# Mutations in an antibody Fv against a Bacteroidales S1 motif protein

The starting design was an antibody Fv that sat against strands and neighbouring loops of an S1 motif domain-containing protein from Bacteroidales, mainly through VL. All structures and binding outcomes described here were computed, not measured.

Target sequence: MITTMNQQQIYEPKWCYDYWADIERVYPIGSTITCKVTSIKPNYAFFKTKEGLTCFLGKDKISSPWRITNLTQVLSSDIEYECSVSGYNFEKRGLVIALNLNH

Starting design: VH: EVQLVESGGGLVQPGGSLRLSCATSGYTDDNYETHWVRQAPGKGLEWVASIDSKNGNTNYNQRFKGRFTISLDKSKRTAYLQMNSLRAEDTAVYYCASVDYTGVEYWGQGTLVTVSS VL: DIQMTQSPSSLSASVGDRVTITCRASQSADWFDLKLLHWYQQKPGKAPKVLISYASNLESGVPSRFSGSGSGTDFTLTISSLQPEDFATYYCQHEDESSTTFGQGTKVEIK

Folding the sequences together gives this model.
Amino acid sequence: MITTMNQQQIYEPKWCYDYWADIERVYPIGSTITCKVTSIKPNYAFFKTKEGLTCFLGKDKISSPWRITNLTQVLSSDIEYECSVSGYNFEKRGLVIALNLNH
Amino acid sequence: EVQLVESGGGLVQPGGSLRLSCATSGYTDDNYETHWVRQAPGKGLEWVASIDSKNGNTNYNQRFKGRFTISLDKSKRTAYLQMNSLRAEDTAVYYCASVDYTGVEYWGQGTLVTVSS
Amino acid sequence: DIQMTQSPSSLSASVGDRVTITCRASQSADWFDLKLLHWYQQKPGKAPKVLISYASNLESGVPSRFSGSGSGTDFTLTISSLQPEDFATYYCQHEDESSTTFGQGTKVEIK
């Protein structure tokens, strides 16, 4: 496993291009993506897309019928989540996401 | 209450190896991380490595690439830091710390490693 | 990869003084509106303890004279009225997906 670089920089399928240059077109605000949890903390969590793109979820970006005080209580690893793109972190080359748990 | 106790520090010659232990008590589940943080005499804190107690995922400070390995014995609730190819610059107090699922941090009192001829 | 640089490296101040310590990150410590920047206090011979989490959240049991502010690459720890027990070294710390980095520390000495 190659672990000496940012995962976005080392994820190179044979048809890969630097889609980060097009990130706002490829992943516009409000679009739906599928991602899996890679790290869960009380106030935030990290996810990855299938392409290896890092996604960040803050606790305040979860829509839920109940109050969420700790993300470890509502998120589960190995589950694919449908999330919406709510922003970008251009410096860290990742997406900021939101999650809707209503239903 | 959660407590962490480091052990295994001592005097070792350059090029030698040493294994540190962090015995953890007081947790009722595996929802915590364990970290090693070191501090050379008169110097600042330097993060070394972490391990997630639930899934075993590890992360390393790249400065120690290939020389240090963190591991966990879940049955003993004890994390280890295997240190190989030790250098004088590795002389430090080594702390273990844990962060539980609520974000609360616990720290041990540290164990001194001295690398000297 | 992120570097954390504190200013000053040391300072000397009187009881009652307002003390300000800065931390500069080589890249943003924020993910959108969440500031992954924390402040620690370490007294001689003791393990560190967290004072402030997420740039501005005062940890339980920490006196209200401590406060934190900032965003992006520039963060500040303030002690509004320095007390004798505040003689310590202070560290900023950033956590990211797979790594943790401390600043080099700021030693506060009381005259």

Residues are numbered sequentially along each chain. In CDR-L1, VL Trp31 lay against target Phe46, Thr54, Phe56, Asn89, Lys92 and Gly94, while VL Leu34, Leu36 and Tyr54 gathered around target Tyr44. VH Glu33, VL Asp96 and VL Glu97 formed salt bridges with target Lys41, Lys92 and Lys48, respectively.

Step 1. Applied to the starting design, VL p.Trp31Phe was predicted to disfavor binding. The tryptophan had spanned the patch around target Phe46 and Phe56, and the smaller ring probably covered it less fully, although the variant could not be placed reliably. Tryptophan was kept.

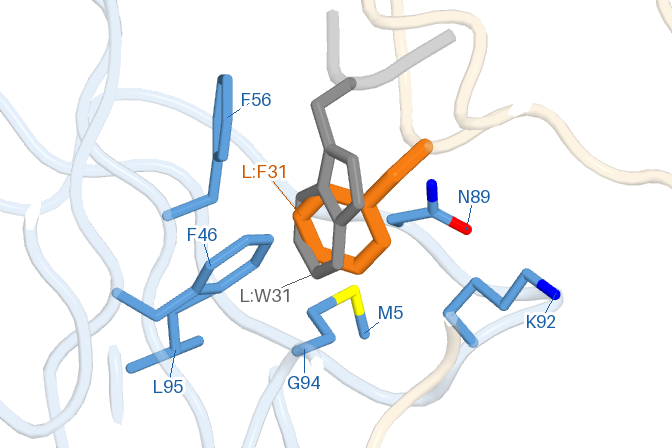
VL p.Trp31Phe, with the old side chain in gray, the new one in orange, and target residues including Phe46, Phe56 and Lys92 in blue. Each close-up shows one of several predicted models, with close polar atoms joined by dashes; the text goes by what most predictions agree on, which may be fewer bonds.

Step 2. The VL p.Glu95Phe variant's affinity was estimated to be lower than that of the starting design. This CDR-L3 glutamate had hydrogen-bonded to target Tyr44. The new contacts were uncertain, but a rigid, nonpolar ring may have fitted poorly in this polar spot. The mutation was dropped.

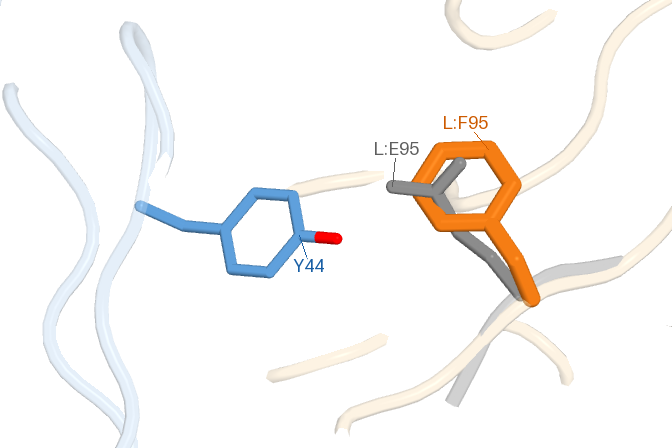
VL p.Glu95Phe laid onto the earlier design's pose, beside target Tyr44.

Step 3. With VH p.Glu33Trp + p.Tyr101Glu, recognition of the target was expected to deteriorate sharply. VH Glu33 had paired with target Lys41, while VH Tyr101 had made a backbone hydrogen bond with target Asn70 and rested against Thr72. No dependable pose emerged. Loss of the salt bridge was a plausible cause, but the mutations were not tested separately, and neither was kept.

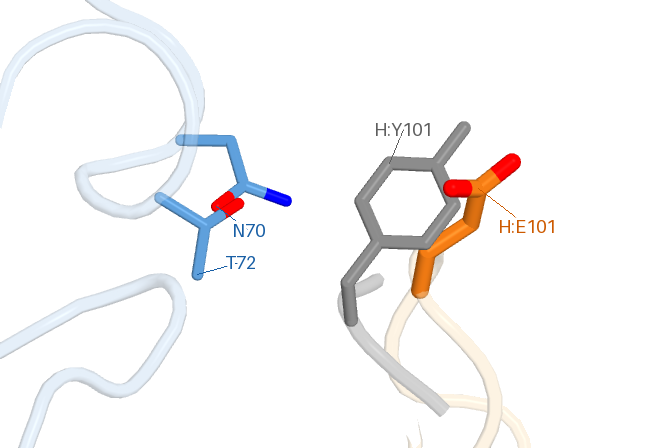
VH p.Tyr101Glu laid onto the earlier design's pose, near target Asn70 and Thr72.

Step 4. Relative to the starting design, VH p.Asn57Gln + VH p.Gly103Ser + VL p.Asp30Leu made the Fv a poorer predicted binder. VH Asn57 and Gly103 had only grazed target Thr38 and Pro42, respectively, and VL Asp30 had made a backbone hydrogen bond with target Asn89. With the variant's placement unresolved, the contacts did not explain the decline. The set was discarded.

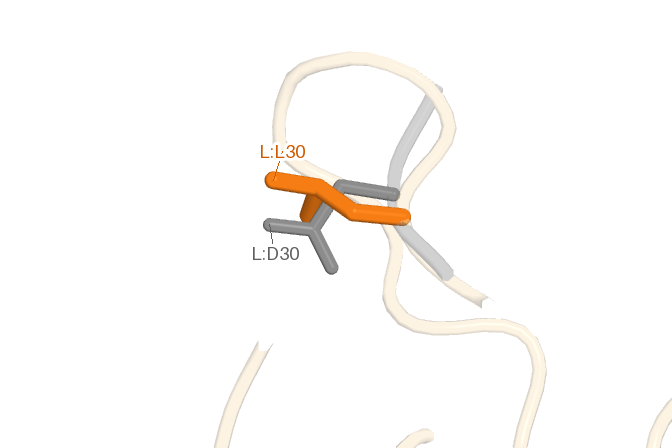
VL p.Asp30Leu, with no target residue close enough to be drawn.

Step 5. VH p.Lys54Arg was predicted to leave the Fv better able to bind. The CDR-H2 lysine had made no lasting contact, whereas arginine hydrogen-bonded to the backbone of target Ile40. Its broad guanidinium group probably reached the backbone carbonyl more readily. Elsewhere, VL His94 gained a hydrogen bond to target Lys92. This became the best design so far.

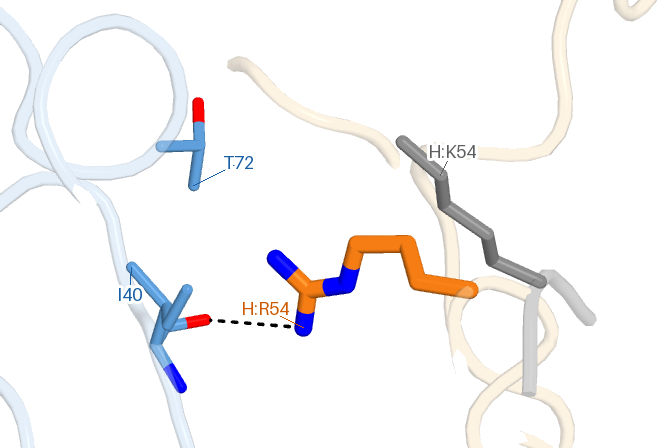
VH p.Lys54Arg with target Ile40 and Thr72.

Step 6. Applied to the best design so far, VL p.Ser28Tyr was computed to disfavor binding. The serine had made a backbone hydrogen bond with target Glu91. Tyrosine could in principle do the same, so its bulk may have disturbed the loop, though no reliable structure confirmed this. Serine stayed.

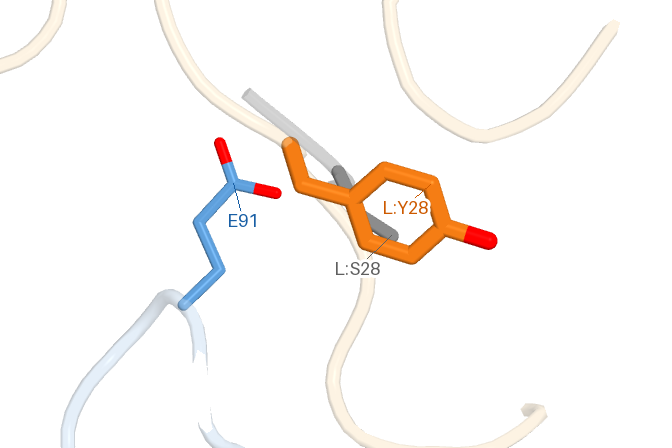
VL p.Ser28Tyr beside target Glu91.

Step 7. The affinity of the VH p.Arg54Lys + VL p.Tyr54Phe variant was estimated to be far below that of the best design so far. The pair removed both the arginine that bonded to target Ile40 and the hydroxyl of the ring lying against target Tyr44, and the resulting pose was uncertain. Reversing step 5 probably contributed, while the hydroxyl's role was not isolated. Neither mutation was adopted.

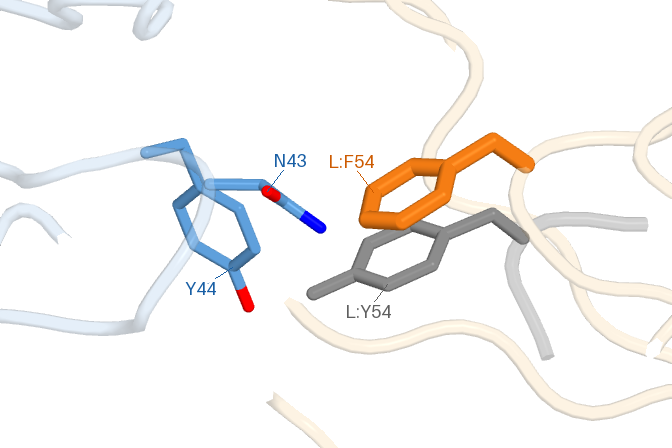
VL p.Tyr54Phe with target Asn43 and Tyr44.

Step 8. With VH p.Asn55Ser + VH p.Gly103Glu + VL p.Glu59Ala, recognition was expected to continue essentially unaltered. Serine at VH 55 loosened the contact with target Ser77, glutamate at VH 103 made fuller contact with target Pro42, and VL 59 had no stable partner in either form. These changes may have offset one another or mattered little. They were not carried forward.

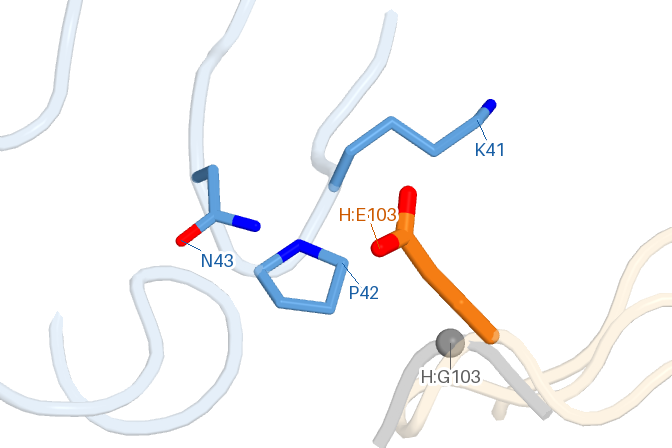
VH p.Gly103Glu near target Lys41, Pro42 and Asn43.

Step 9. Relative to the best design so far, VL p.Trp31Phe + p.Glu97Asp made the Fv a much poorer predicted binder. Besides pairing with target Lys48, VL Glu97 had hydrogen-bonded to target Thr38 and Thr54 and touched Phe46. The variant gave no trustworthy pose. Step 1 suggested that a smaller ring on the target's aromatic patch was costly, but the aspartate's share was unclear. The pair was rejected.

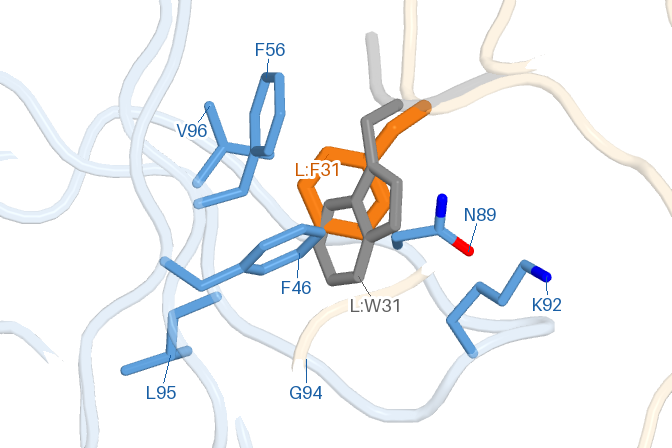
VL p.Trp31Phe among target residues including Phe46, Phe56, Asn89 and Val96.

Step 10. VL p.Tyr54Trp was predicted to leave the Fv far less able to bind. The CDR-L2 tyrosine had leaned against target Tyr44. Tryptophan is larger and lacks the hydroxyl, so the site may have depended on tyrosine's particular shape and polarity, although the new contacts could not be established. Tyrosine was retained.

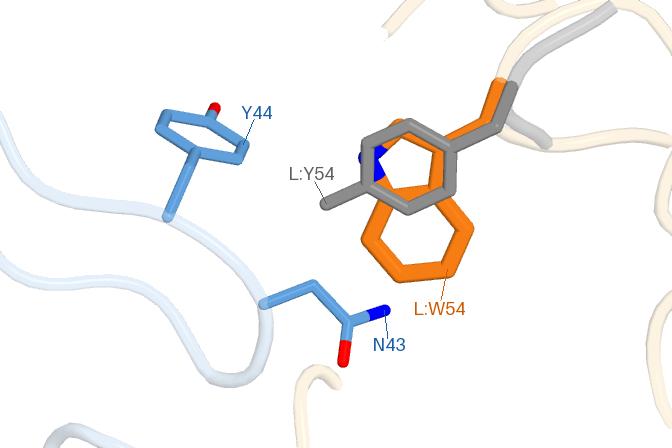
VL p.Tyr54Trp with target Asn43 and Tyr44.

Step 11. Applied to the best design so far, VL p.Leu34Tyr + p.Glu97Asp was computed to favor binding strongly. The leucine had touched target Tyr44 and Phe56. Tyrosine kept those contacts, extended to target Asn43, Gly58 and Asp60, and hydrogen-bonded to the backbone of Lys59 and to both the backbone and side chain of Asp60. The shorter VL Asp97 held on to target Lys48, Thr54 and Phe46 but lost the bond to Thr38. The pose shifted, bringing VL Leu36 against target Phe46 and drawing VL Phe32 away from target Lys61 and Val96. A ring tipped with a hydroxyl plausibly suited this boundary between aromatic surface and polar loop, but neither mutation was tested alone. Both were carried forward.

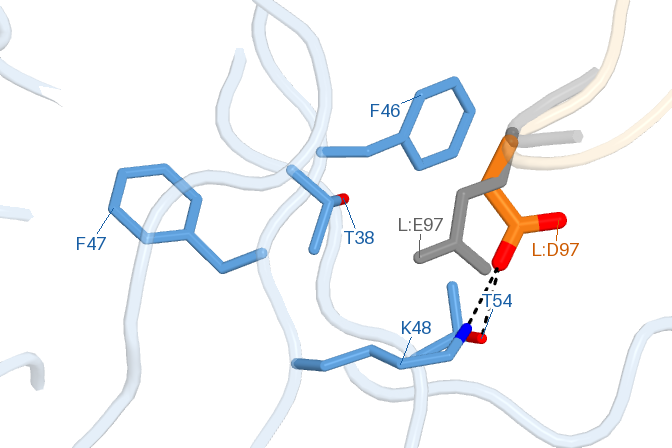
VL p.Glu97Asp with target residues including Thr38, Phe46, Lys48 and Thr54.

Step 12. The VL p.Asp33Asn variant's affinity was estimated to be close to that of the best design so far. The aspartate had sat near the like charge of target Asp60, which the neutral asparagine only brushed, and VL Phe32 regained contact with target Lys61. Any repulsion had apparently cost little. The mutation was not adopted at this step.

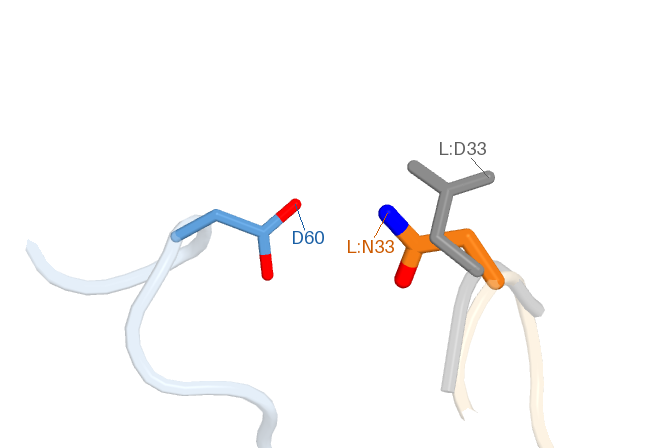
VL p.Asp33Asn beside target Asp60.

Step 13. With VH p.Asn57Tyr + VL p.Phe32Ala + VL p.Asp33Asn, recognition was expected to improve. VH Tyr57 settled against target Thr38, which asparagine had scarcely reached. VL Ala32 contacted target Val96, whereas phenylalanine had only skimmed target Lys61. VL Asn33 again removed the like charge near target Asp60, and VH Tyr101 gained a backbone hydrogen bond with target Thr72. Since VL p.Asp33Asn alone had been neutral, the gain probably involved one or both of the other mutations. All three were kept.

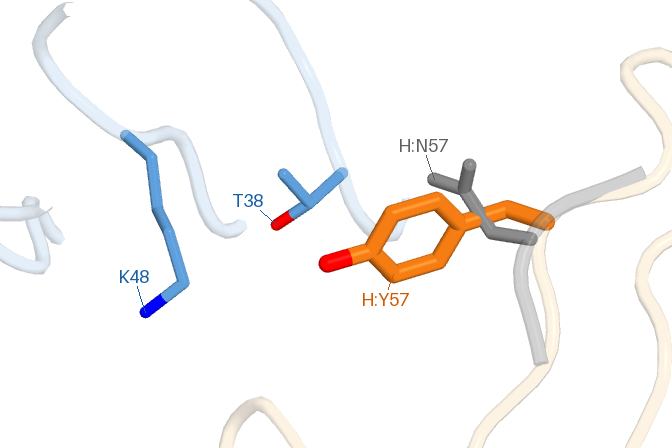
VH p.Asn57Tyr with target Thr38 and Lys48.

Step 14. Relative to the best design so far, VH p.Val99Ile + VH p.Val104Asn + VL p.Glu95Lys made the Fv a roughly equivalent predicted binder. Neither VH position engaged the target before or after. VL Glu95 had by now formed a salt bridge with target Lys41, and lysine put no contact in its place. VH Arg54 lost its packing against target Ile40, VH Tyr101 traded its bond with target Thr72 and contact with Gln73 for packing against Thr72, and VL Gln27 met target Glu91. The bridge appeared dispensable, perhaps because VH Glu33 also paired with target Lys41. The set was not retained.

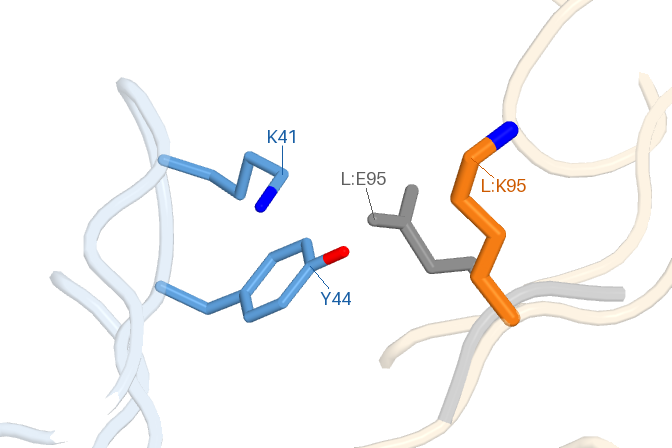
VL p.Glu95Lys with target Lys41 and Tyr44.

Step 15. VH p.Tyr101Ser + VL p.Glu95Lys + VL p.Thr100Val was predicted to leave the Fv about as able to bind as the best design so far. VH Ser101 preserved the backbone hydrogen bonds with target Asn70 and Thr72 and rested against Thr72 instead of Gln73, suggesting that the ring was not essential. VL 95 again lost its salt bridge, VL 100 remained out of contact, and VL Gln27 picked up target Glu91. These mutations were not kept.

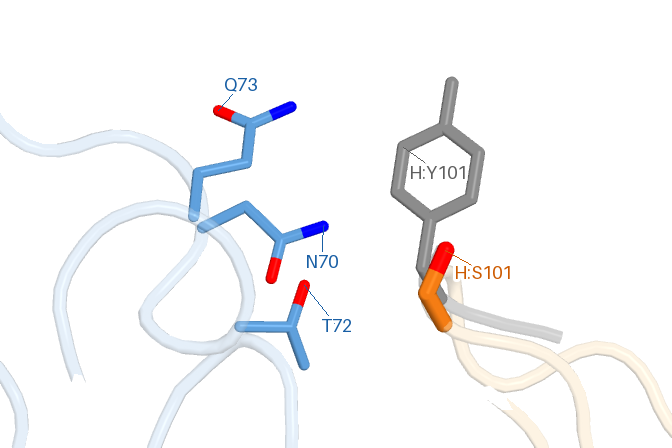
VH p.Tyr101Ser with target Asn70, Thr72 and Gln73.

The best design overall came from step 13 and was predicted to bind far better than the starting design. It carried VH p.Lys54Arg + p.Asn57Tyr and VL p.Phe32Ala + p.Asp33Asn + p.Leu34Tyr + p.Glu97Asp, and its interface was modelled with confidence.

Final design: VH: EVQLVESGGGLVQPGGSLRLSCATSGYTDDNYETHWVRQAPGKGLEWVASIDSRNGYTNYNQRFKGRFTISLDKSKRTAYLQMNSLRAEDTAVYYCASVDYTGVEYWGQGTLVTVSS VL: DIQMTQSPSSLSASVGDRVTITCRASQSADWANYKLLHWYQQKPGKAPKVLISYASNLESGVPSRFSGSGSGTDFTLTISSLQPEDFATYYCQHEDDSSTTFGQGTKVEIK

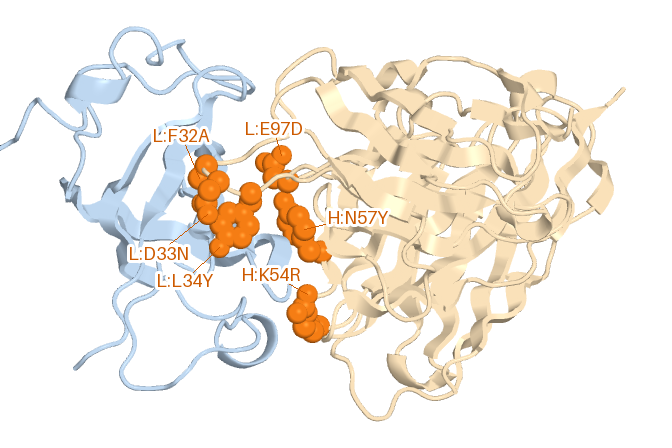
The whole final complex, with the target in pale blue, the Fv in pale orange, and side chains that differ from the start as orange spheres.

Against this target, the predictions favored an aromatic core on VL: tryptophan at 31 over target Phe46 and Phe56, tyrosine at 54 against target Tyr44, and tyrosine at 34, introduced together with VL Asp97, reaching the target loop at Lys59 and Asp60. Around this core, acidic side chains at VH 33, VL 96 and VL 97 met target Lys41, Lys92 and Lys48. Arginine was preferred at VH 54 beside target Ile40, and VH Tyr57, VL Ala32 and VL Asn33 were favored as a group. Backbone hydrogen bonds at VL 28, VL 30 and VH 101 held the edges. Within combinations, serine at VH 101 and lysine at VL 95 were tolerated. The predictions argued against phenylalanine at VL 31 or VL 95, tyrosine at VL 28, tryptophan at VL 54, and tryptophan at VH 33 combined with glutamate at VH 101.